Editing a minibinder against CutA

The target was the bacterial divalent-cation tolerance protein CutA: MLVVSCTVPSVEVAQAISRVVVMEGLCACVNQIPNVVSYYVYEGEFCEDEELLLLMKTSEQNYQALEARLKELHPYDVPEIIASPITEGSPEYLSWMKSTLK

The starting minibinder had this sequence: GEAERRAFIRRAAERLYRLRREPPSKASKRARAELFAELYRYAGPNIEIFLEFLEETRRVKEEMERREQ

The predicted pose of the binder on its target:
């Protein structure tokens, strides 16, 4: 099981992505964290952006389909999409995730 | 109505095509974010409108590539 994090530039994008990936069974759950400030350099310019962070719970099997769908829905050419393994979790919650995922 | 919806989707797809051809910059990234925010505000919870947008982006790309041949 994976936690996939993805930053998005607006609440409209966050809501659209969350609805689609949950409804399509690509994610068991999505948490939306507002008021994230992102600092980075893009094309030689320093950026300080207010964004939202999505934490998406999914399976290794669904990752490639999730990534592809996120790229379609996201406005950026290179969106931040990174995954971390869930090394431990409550058995009941992990079982629930498996039952809801495609 | 439907004609107005189709016109909106077409204009959004054409704008995305133009934005994707611009050199990468902070301004072009912001313009894409604004376009998608407007699109999703228009579509609301209606995934069909977004799916039509995706199909229209493919159609616009194909039309423009044919003109370049």

Every structure and outcome described here came from prediction, and none from experiment.

We began with P24E, and predicted affinity turned out lower. The binder's Pro24, in a loop, had rested against the target's Glu43. Glutamate instead hydrogen-bonded to the backbone of the target's Asp77, bringing two negative charges together, and the binder's Lys29 lost its hydrogen bond to the target's Tyr40. Those costs seem to have outweighed new polar contacts elsewhere.

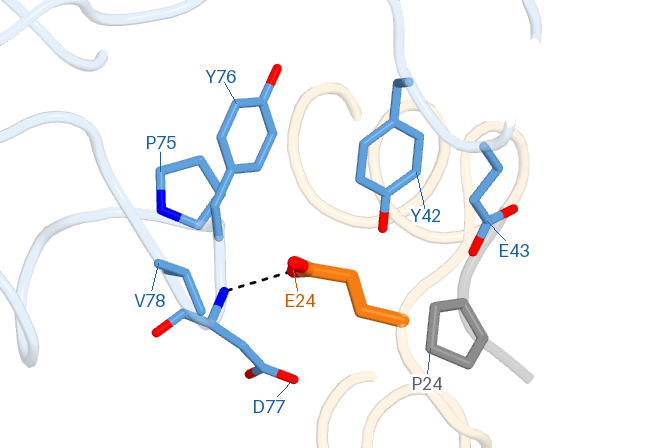
P24E near the target's Glu43 and Asp77, with the old side chain gray, the new one orange and target residues blue. Here and below, any dashes link polar atoms that lie close in one sampled model; the text counts only contacts that most of the models share.

Carrying Y40P, the binder was predicted to interact far more weakly than the starting design, and it could not be placed reliably. Its Tyr40, on the second helix, had covered the target's Glu12, Val13 and Ala16 and hydrogen-bonded to the backbone of Leu73. Proline offers neither that ring nor that hydroxyl, and it may also have disrupted the helix.

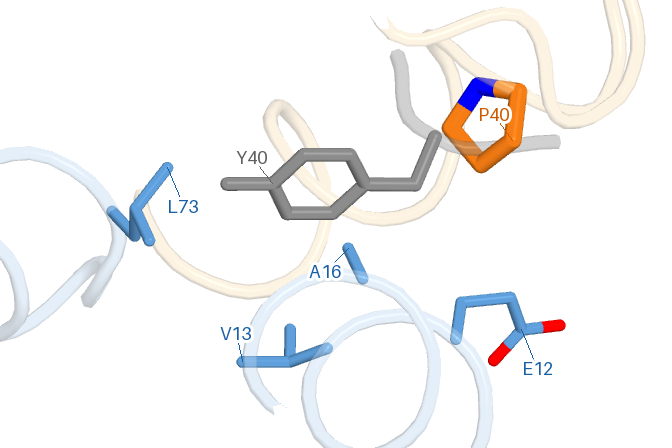
Y40P laid onto the earlier pose, beside the target's Glu12, Val13, Ala16 and Leu73.

Next came P24M, A37Y and I47Y together, predicted to be much looser than the starting design, with no dependable binding position. The original residues had touched the target's Glu43, Glu12 and Val20, respectively. Tyrosines might have crowded places that suited smaller side chains, but we could not blame any single edit.

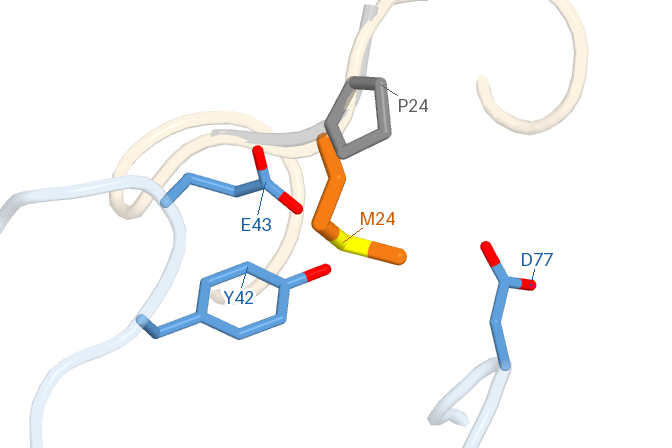
P24M laid onto the earlier pose, near the target's Tyr42, Glu43 and Asp77.

Computationally, the binder carrying F50Y bound far more favorably than the starting design. Phe50, on its third helix, had leaned on the target's Leu73. Tyrosine lay against the target's Ala16 and Val20 instead and hydrogen-bonded to Arg19. That arginine also gained a hydrogen bond from the binder's Gly44 backbone and contact with its Ile47. The site apparently suited a ring with a polar tip, able to cover nonpolar surface and reach the charged group beside it. This became the best design so far, and we carried Tyr50 forward.

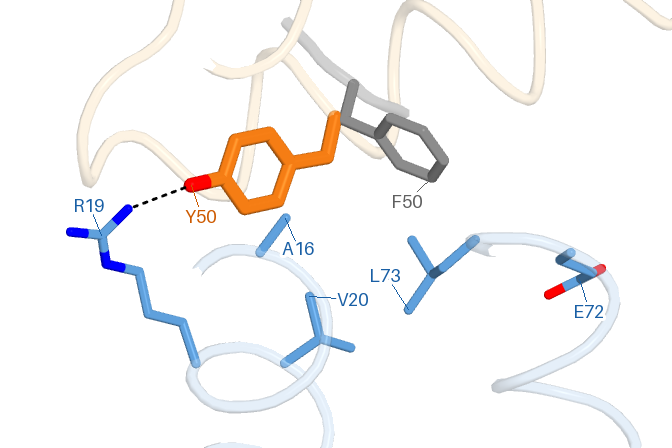
F50Y among the target's Ala16, Arg19, Val20 and Leu73.

Following R41Y, predicted affinity fell below that of the best design so far. Arg41, on the binder's second helix, had lain against the target's Glu12 and formed a salt bridge with it. Tyrosine kept the contact without the bridge, and its large, neutral ring may have been an awkward neighbor for the acid.

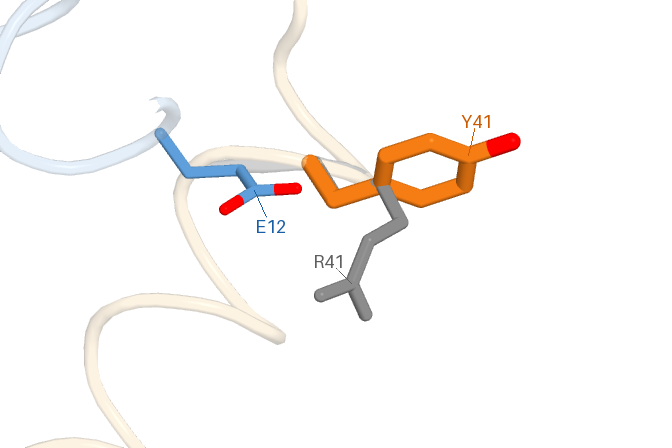
R41Y beside the target's Glu12.

With E52R, the modelled interaction roughly matched that of the best design so far. Neither residue at this position on the binder's third helix made lasting contact with the target, which probably explained why reversing the charge mattered so little. We kept glutamate.

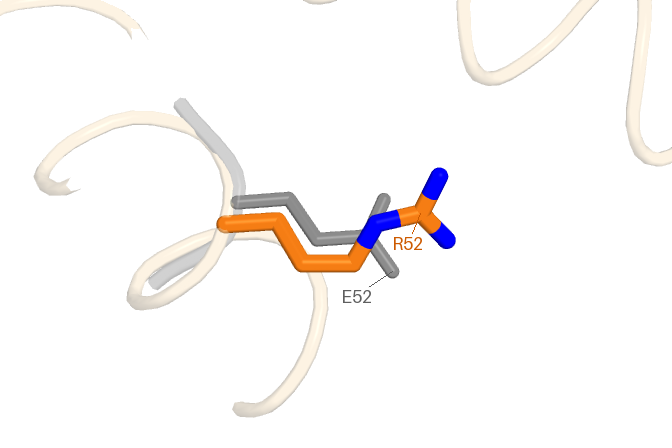
E52R, with no target residue close enough to be drawn.

Then came P24F, Y40K and L51D, together predicted to be much looser than the best design so far, with no reliable placement. The binder gave up Pro24, which had met the target's Glu43, and Leu51, which had only grazed the target's Arg69. It also lost the broad contact of its Tyr40 ring. That was a plausible culprit, although the three edits could not be separated.

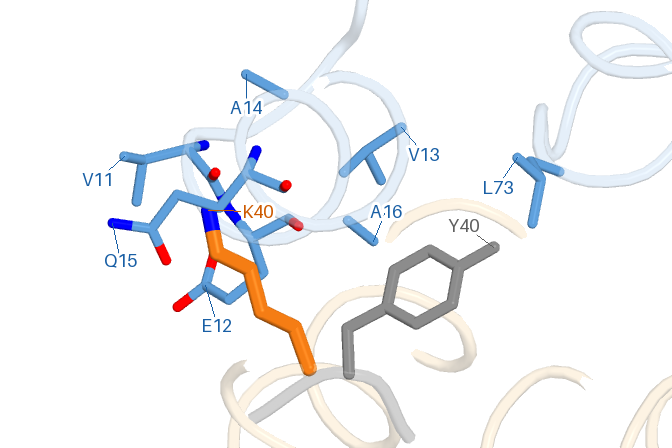
Y40K laid onto the earlier pose, near the target's Glu12, Val13, Ala16 and Leu73.

In the model, the binder carrying K26T bound comparably to the best design so far. Lys26, early in its second helix, had stretched along the target's Glu45 and Cys47 and hydrogen-bonded to the backbone of Phe46. The shorter threonine touched only the target's Glu45 and hydrogen-bonded to it, apparently an even trade. Lysine stayed.

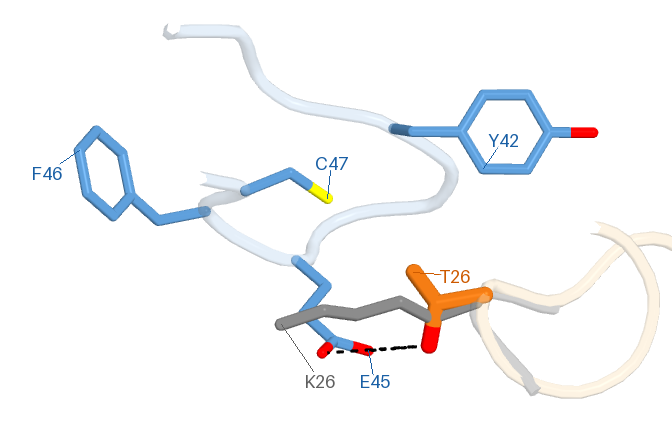
K26T beside the target's Glu45, Phe46 and Cys47.

Predicted affinity following L51W turned out far lower than for the best design so far. Where leucine on the binder's third helix had brushed the target's Arg69, tryptophan pressed against Val20 and Glu24. Meanwhile the binder's Ile47 lost contact with the target's Arg19. The bulky ring may have disturbed how the helix sat, so touching more of the target brought no benefit.

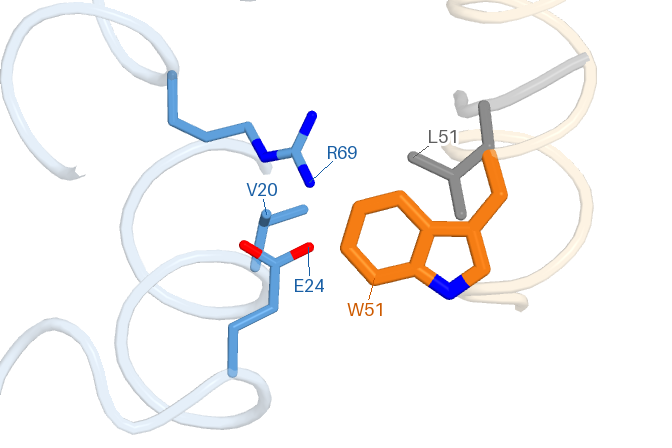
L51W near the target's Val20, Glu24 and Arg69.

Carrying L54D, the binder was expected to interact far more weakly than the best design so far, and its position became uncertain. Leu54, further along the third helix, had rested on the target's Glu72. Aspartate presumably removed useful nonpolar contact while setting one acid beside another.

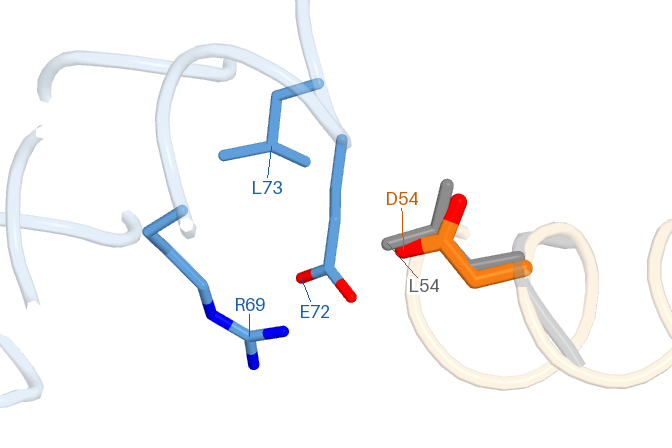
L54D laid onto the earlier pose, near the target's Arg69, Glu72 and Leu73.

Next was Y40H, predicted to be much looser than the best design so far, again without a trustworthy placement. Histidine is aromatic and tolerated in helices, so helix disruption could hardly be the whole story at this position. More likely, the smaller, more polar ring could not both cover the target's Val13 and Ala16 and reach the Leu73 backbone as tyrosine had.

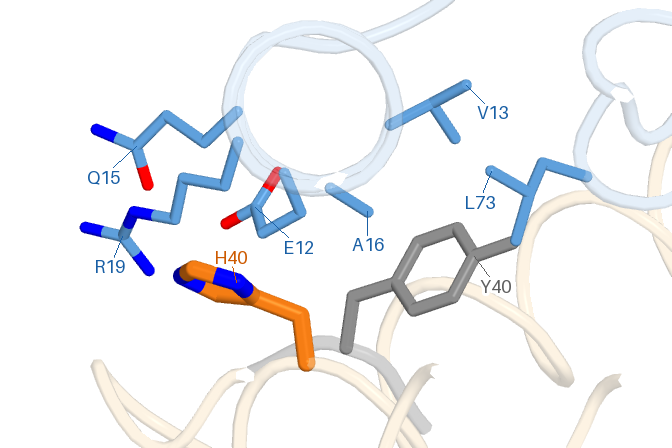
Y40H near the target's Glu12, Val13, Ala16 and Leu73.

Computationally, the binder carrying R41H bound about as well as the best design so far. Histidine made only glancing contact with the target's Glu12, and the salt bridge was gone. So the bridge appeared dispensable, and its loss alone could not explain the tyrosine result. The contacts did not settle why the two rings differed, and we kept arginine.

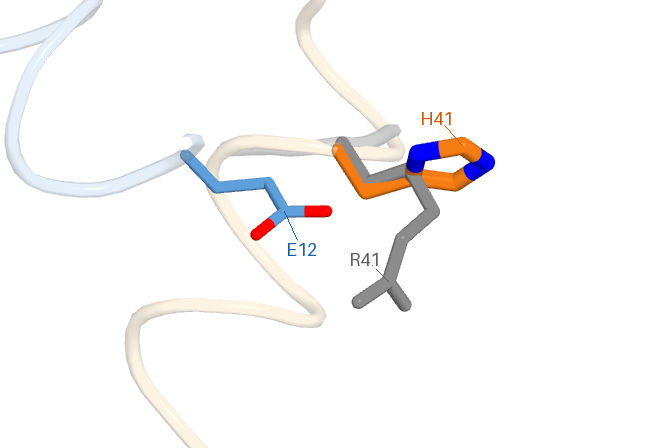
R41H beside the target's Glu12.

Following A33Y, F36V and R41K, all on the second helix, predicted affinity was far below that of the best design so far. Ala33 had touched the target's Pro9, whereas tyrosine met Pro75 and Tyr76. Phe36 had spanned the target's Leu73, His74 and Pro75, but valine reached only Pro75. Lys41 touched the target's Glu12 without a salt bridge. The binder's Lys26 also lost its packing against the target's Glu45 and Cys47, and its Lys29 left the target's Tyr76. Shrinking one side chain and enlarging its neighbor may have unseated the helix, though no edit was isolated.

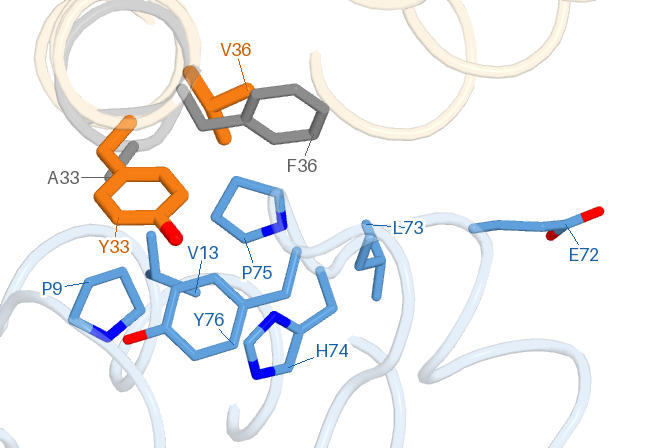
F36V and A33Y near the target's Pro9, Leu73, His74, Pro75 and Tyr76.

Carrying L39F, L51D and E52R, the binder formed a predicted interaction stronger than that of the best design so far. Positions 39 and 52 had no persistent target contact before or after. Asp51 replaced leucine's faint touch on the target's Arg69 with a salt bridge, although it also sat near the like-charged Glu24. Elsewhere, the binder's Lys26 gained a backbone hydrogen bond to the target's Glu45, its Arg32 lost one to the target's Pro75, and its Arg58 lost a salt bridge to the target's Glu72.

The new bridge was an attractive explanation, since E52R alone had changed little, but L51D was never tried alone and Phe39 might have helped from within the binder. The result also suggested that aspartate had not been the main trouble in the variant with P24F and Y40K. We carried all three edits forward as the best design so far.

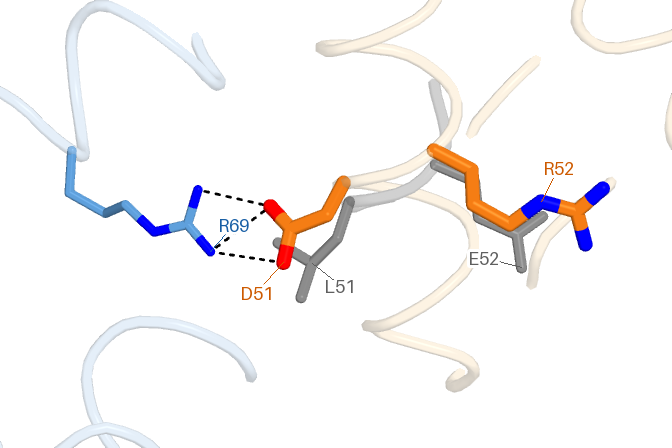
L51D and E52R, with the target's Arg69.

Then came G44R, predicted to be looser than the best design so far. Gly44, in the loop between the binder's second and third helices, had hydrogen-bonded through its backbone to the target's Arg19. Arginine kept that bond and added one to the target's Gln15, but put a positive charge beside Arg19. The binder's Pro45 and Tyr50 both lost their contacts with that residue, suggesting that repulsion had upset the arrangement around it.

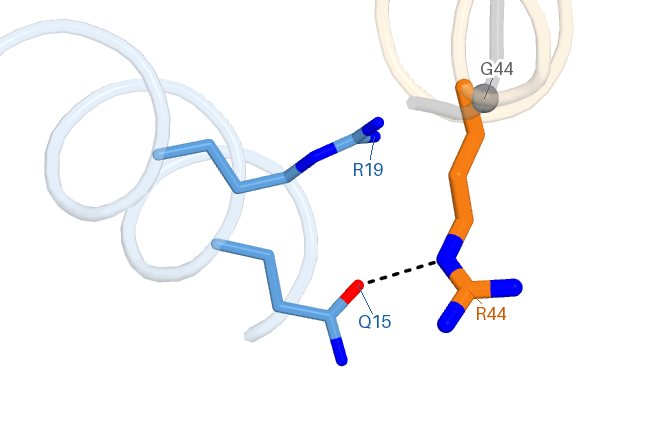
G44R beside the target's Gln15 and Arg19.

In the model, the binder carrying L54R bound unfavorably compared with the best design so far. Arginine kept leucine's contact with the target's Glu72 and added a salt bridge, yet it also approached the target's positive Arg69. With opposite charges side by side on the target, either charge on the binder risked repulsion, which may be why neutral leucine fared better than both aspartate and arginine.

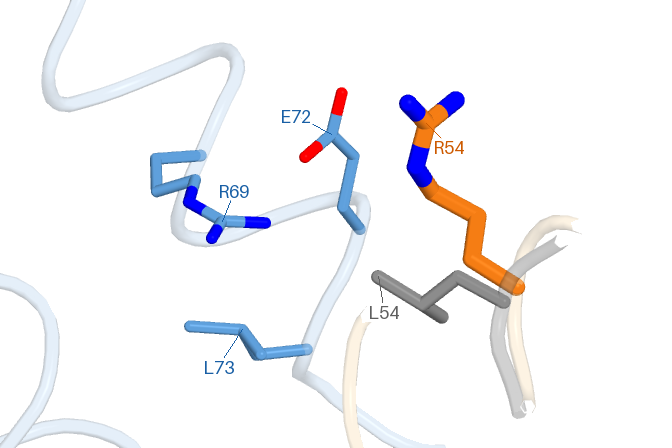
L54R near the target's Arg69, Glu72 and Leu73.

Predicted affinity following K26Q was about the same as for the best design so far. Glutamine kept contact with the target's Cys47 but gave up the bonds to Glu45 and Phe46, while the binder's Arg32 regained its hydrogen bond to the target's Pro75 backbone. As with threonine, the positive charge seemed unnecessary, and we left lysine in place.

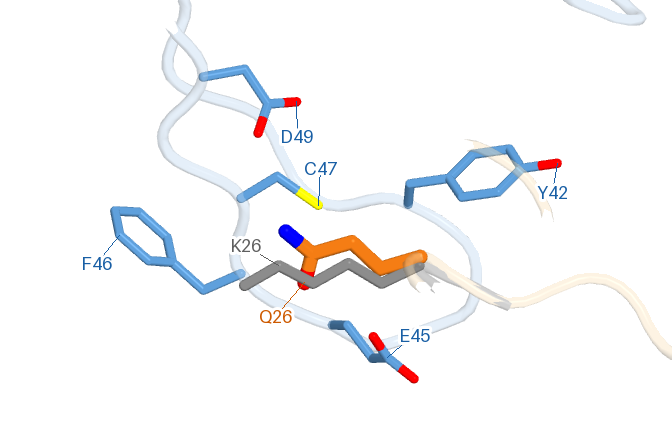
K26Q near the target's Glu45, Phe46 and Cys47.

The best design overall carried L39F, F50Y, L51D and E52R, and was predicted to bind far better than the start, with a confidently modelled interface: GEAERRAFIRRAAERLYRLRREPPSKASKRARAELFAEFYRYAGPNIEIYDRFLEETRRVKEEMERREQ

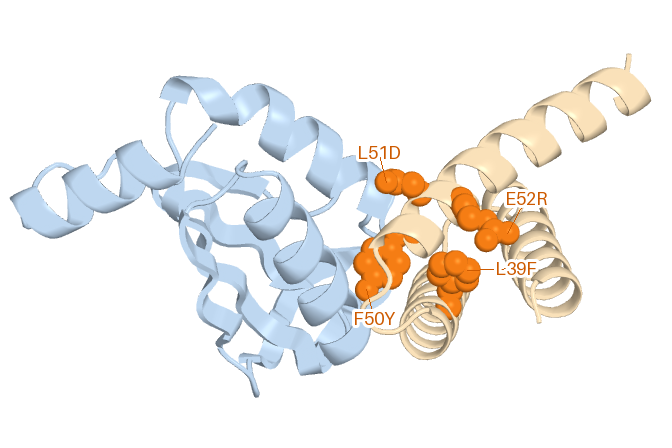
The final complex, with the target pale blue, the binder pale orange and the changed side chains as orange spheres.

So what did this target want? The predictions favored aromatic side chains over its nonpolar patches. The binder's Tyr40 covered the target's Val13 and Ala16 and bonded to the Leu73 backbone, and no replacement tried preserved the pose. The binder's Tyr50 covered the target's Ala16 and Val20 and bonded to Arg19, giving the clearest predicted gain from a single edit. Phe36, against the target's Leu73 to Pro75, also looked worth keeping, though it was changed only in combination.

Around those rings, the predictions favored glycine at binder position 44, leaving the target's Arg19 undisturbed, and neutral leucine at 54. Aspartate at 51, facing the target's Arg69, belonged to the favored combination. Position 26 accepted other polar residues, 41 accepted histidine, and 52 took either charge. The things to avoid were tyrosine at 41, tryptophan at 51, glutamate at 24 near the target's Asp77, and arginine at 44 or 54, where a new bond came with a like charge next door.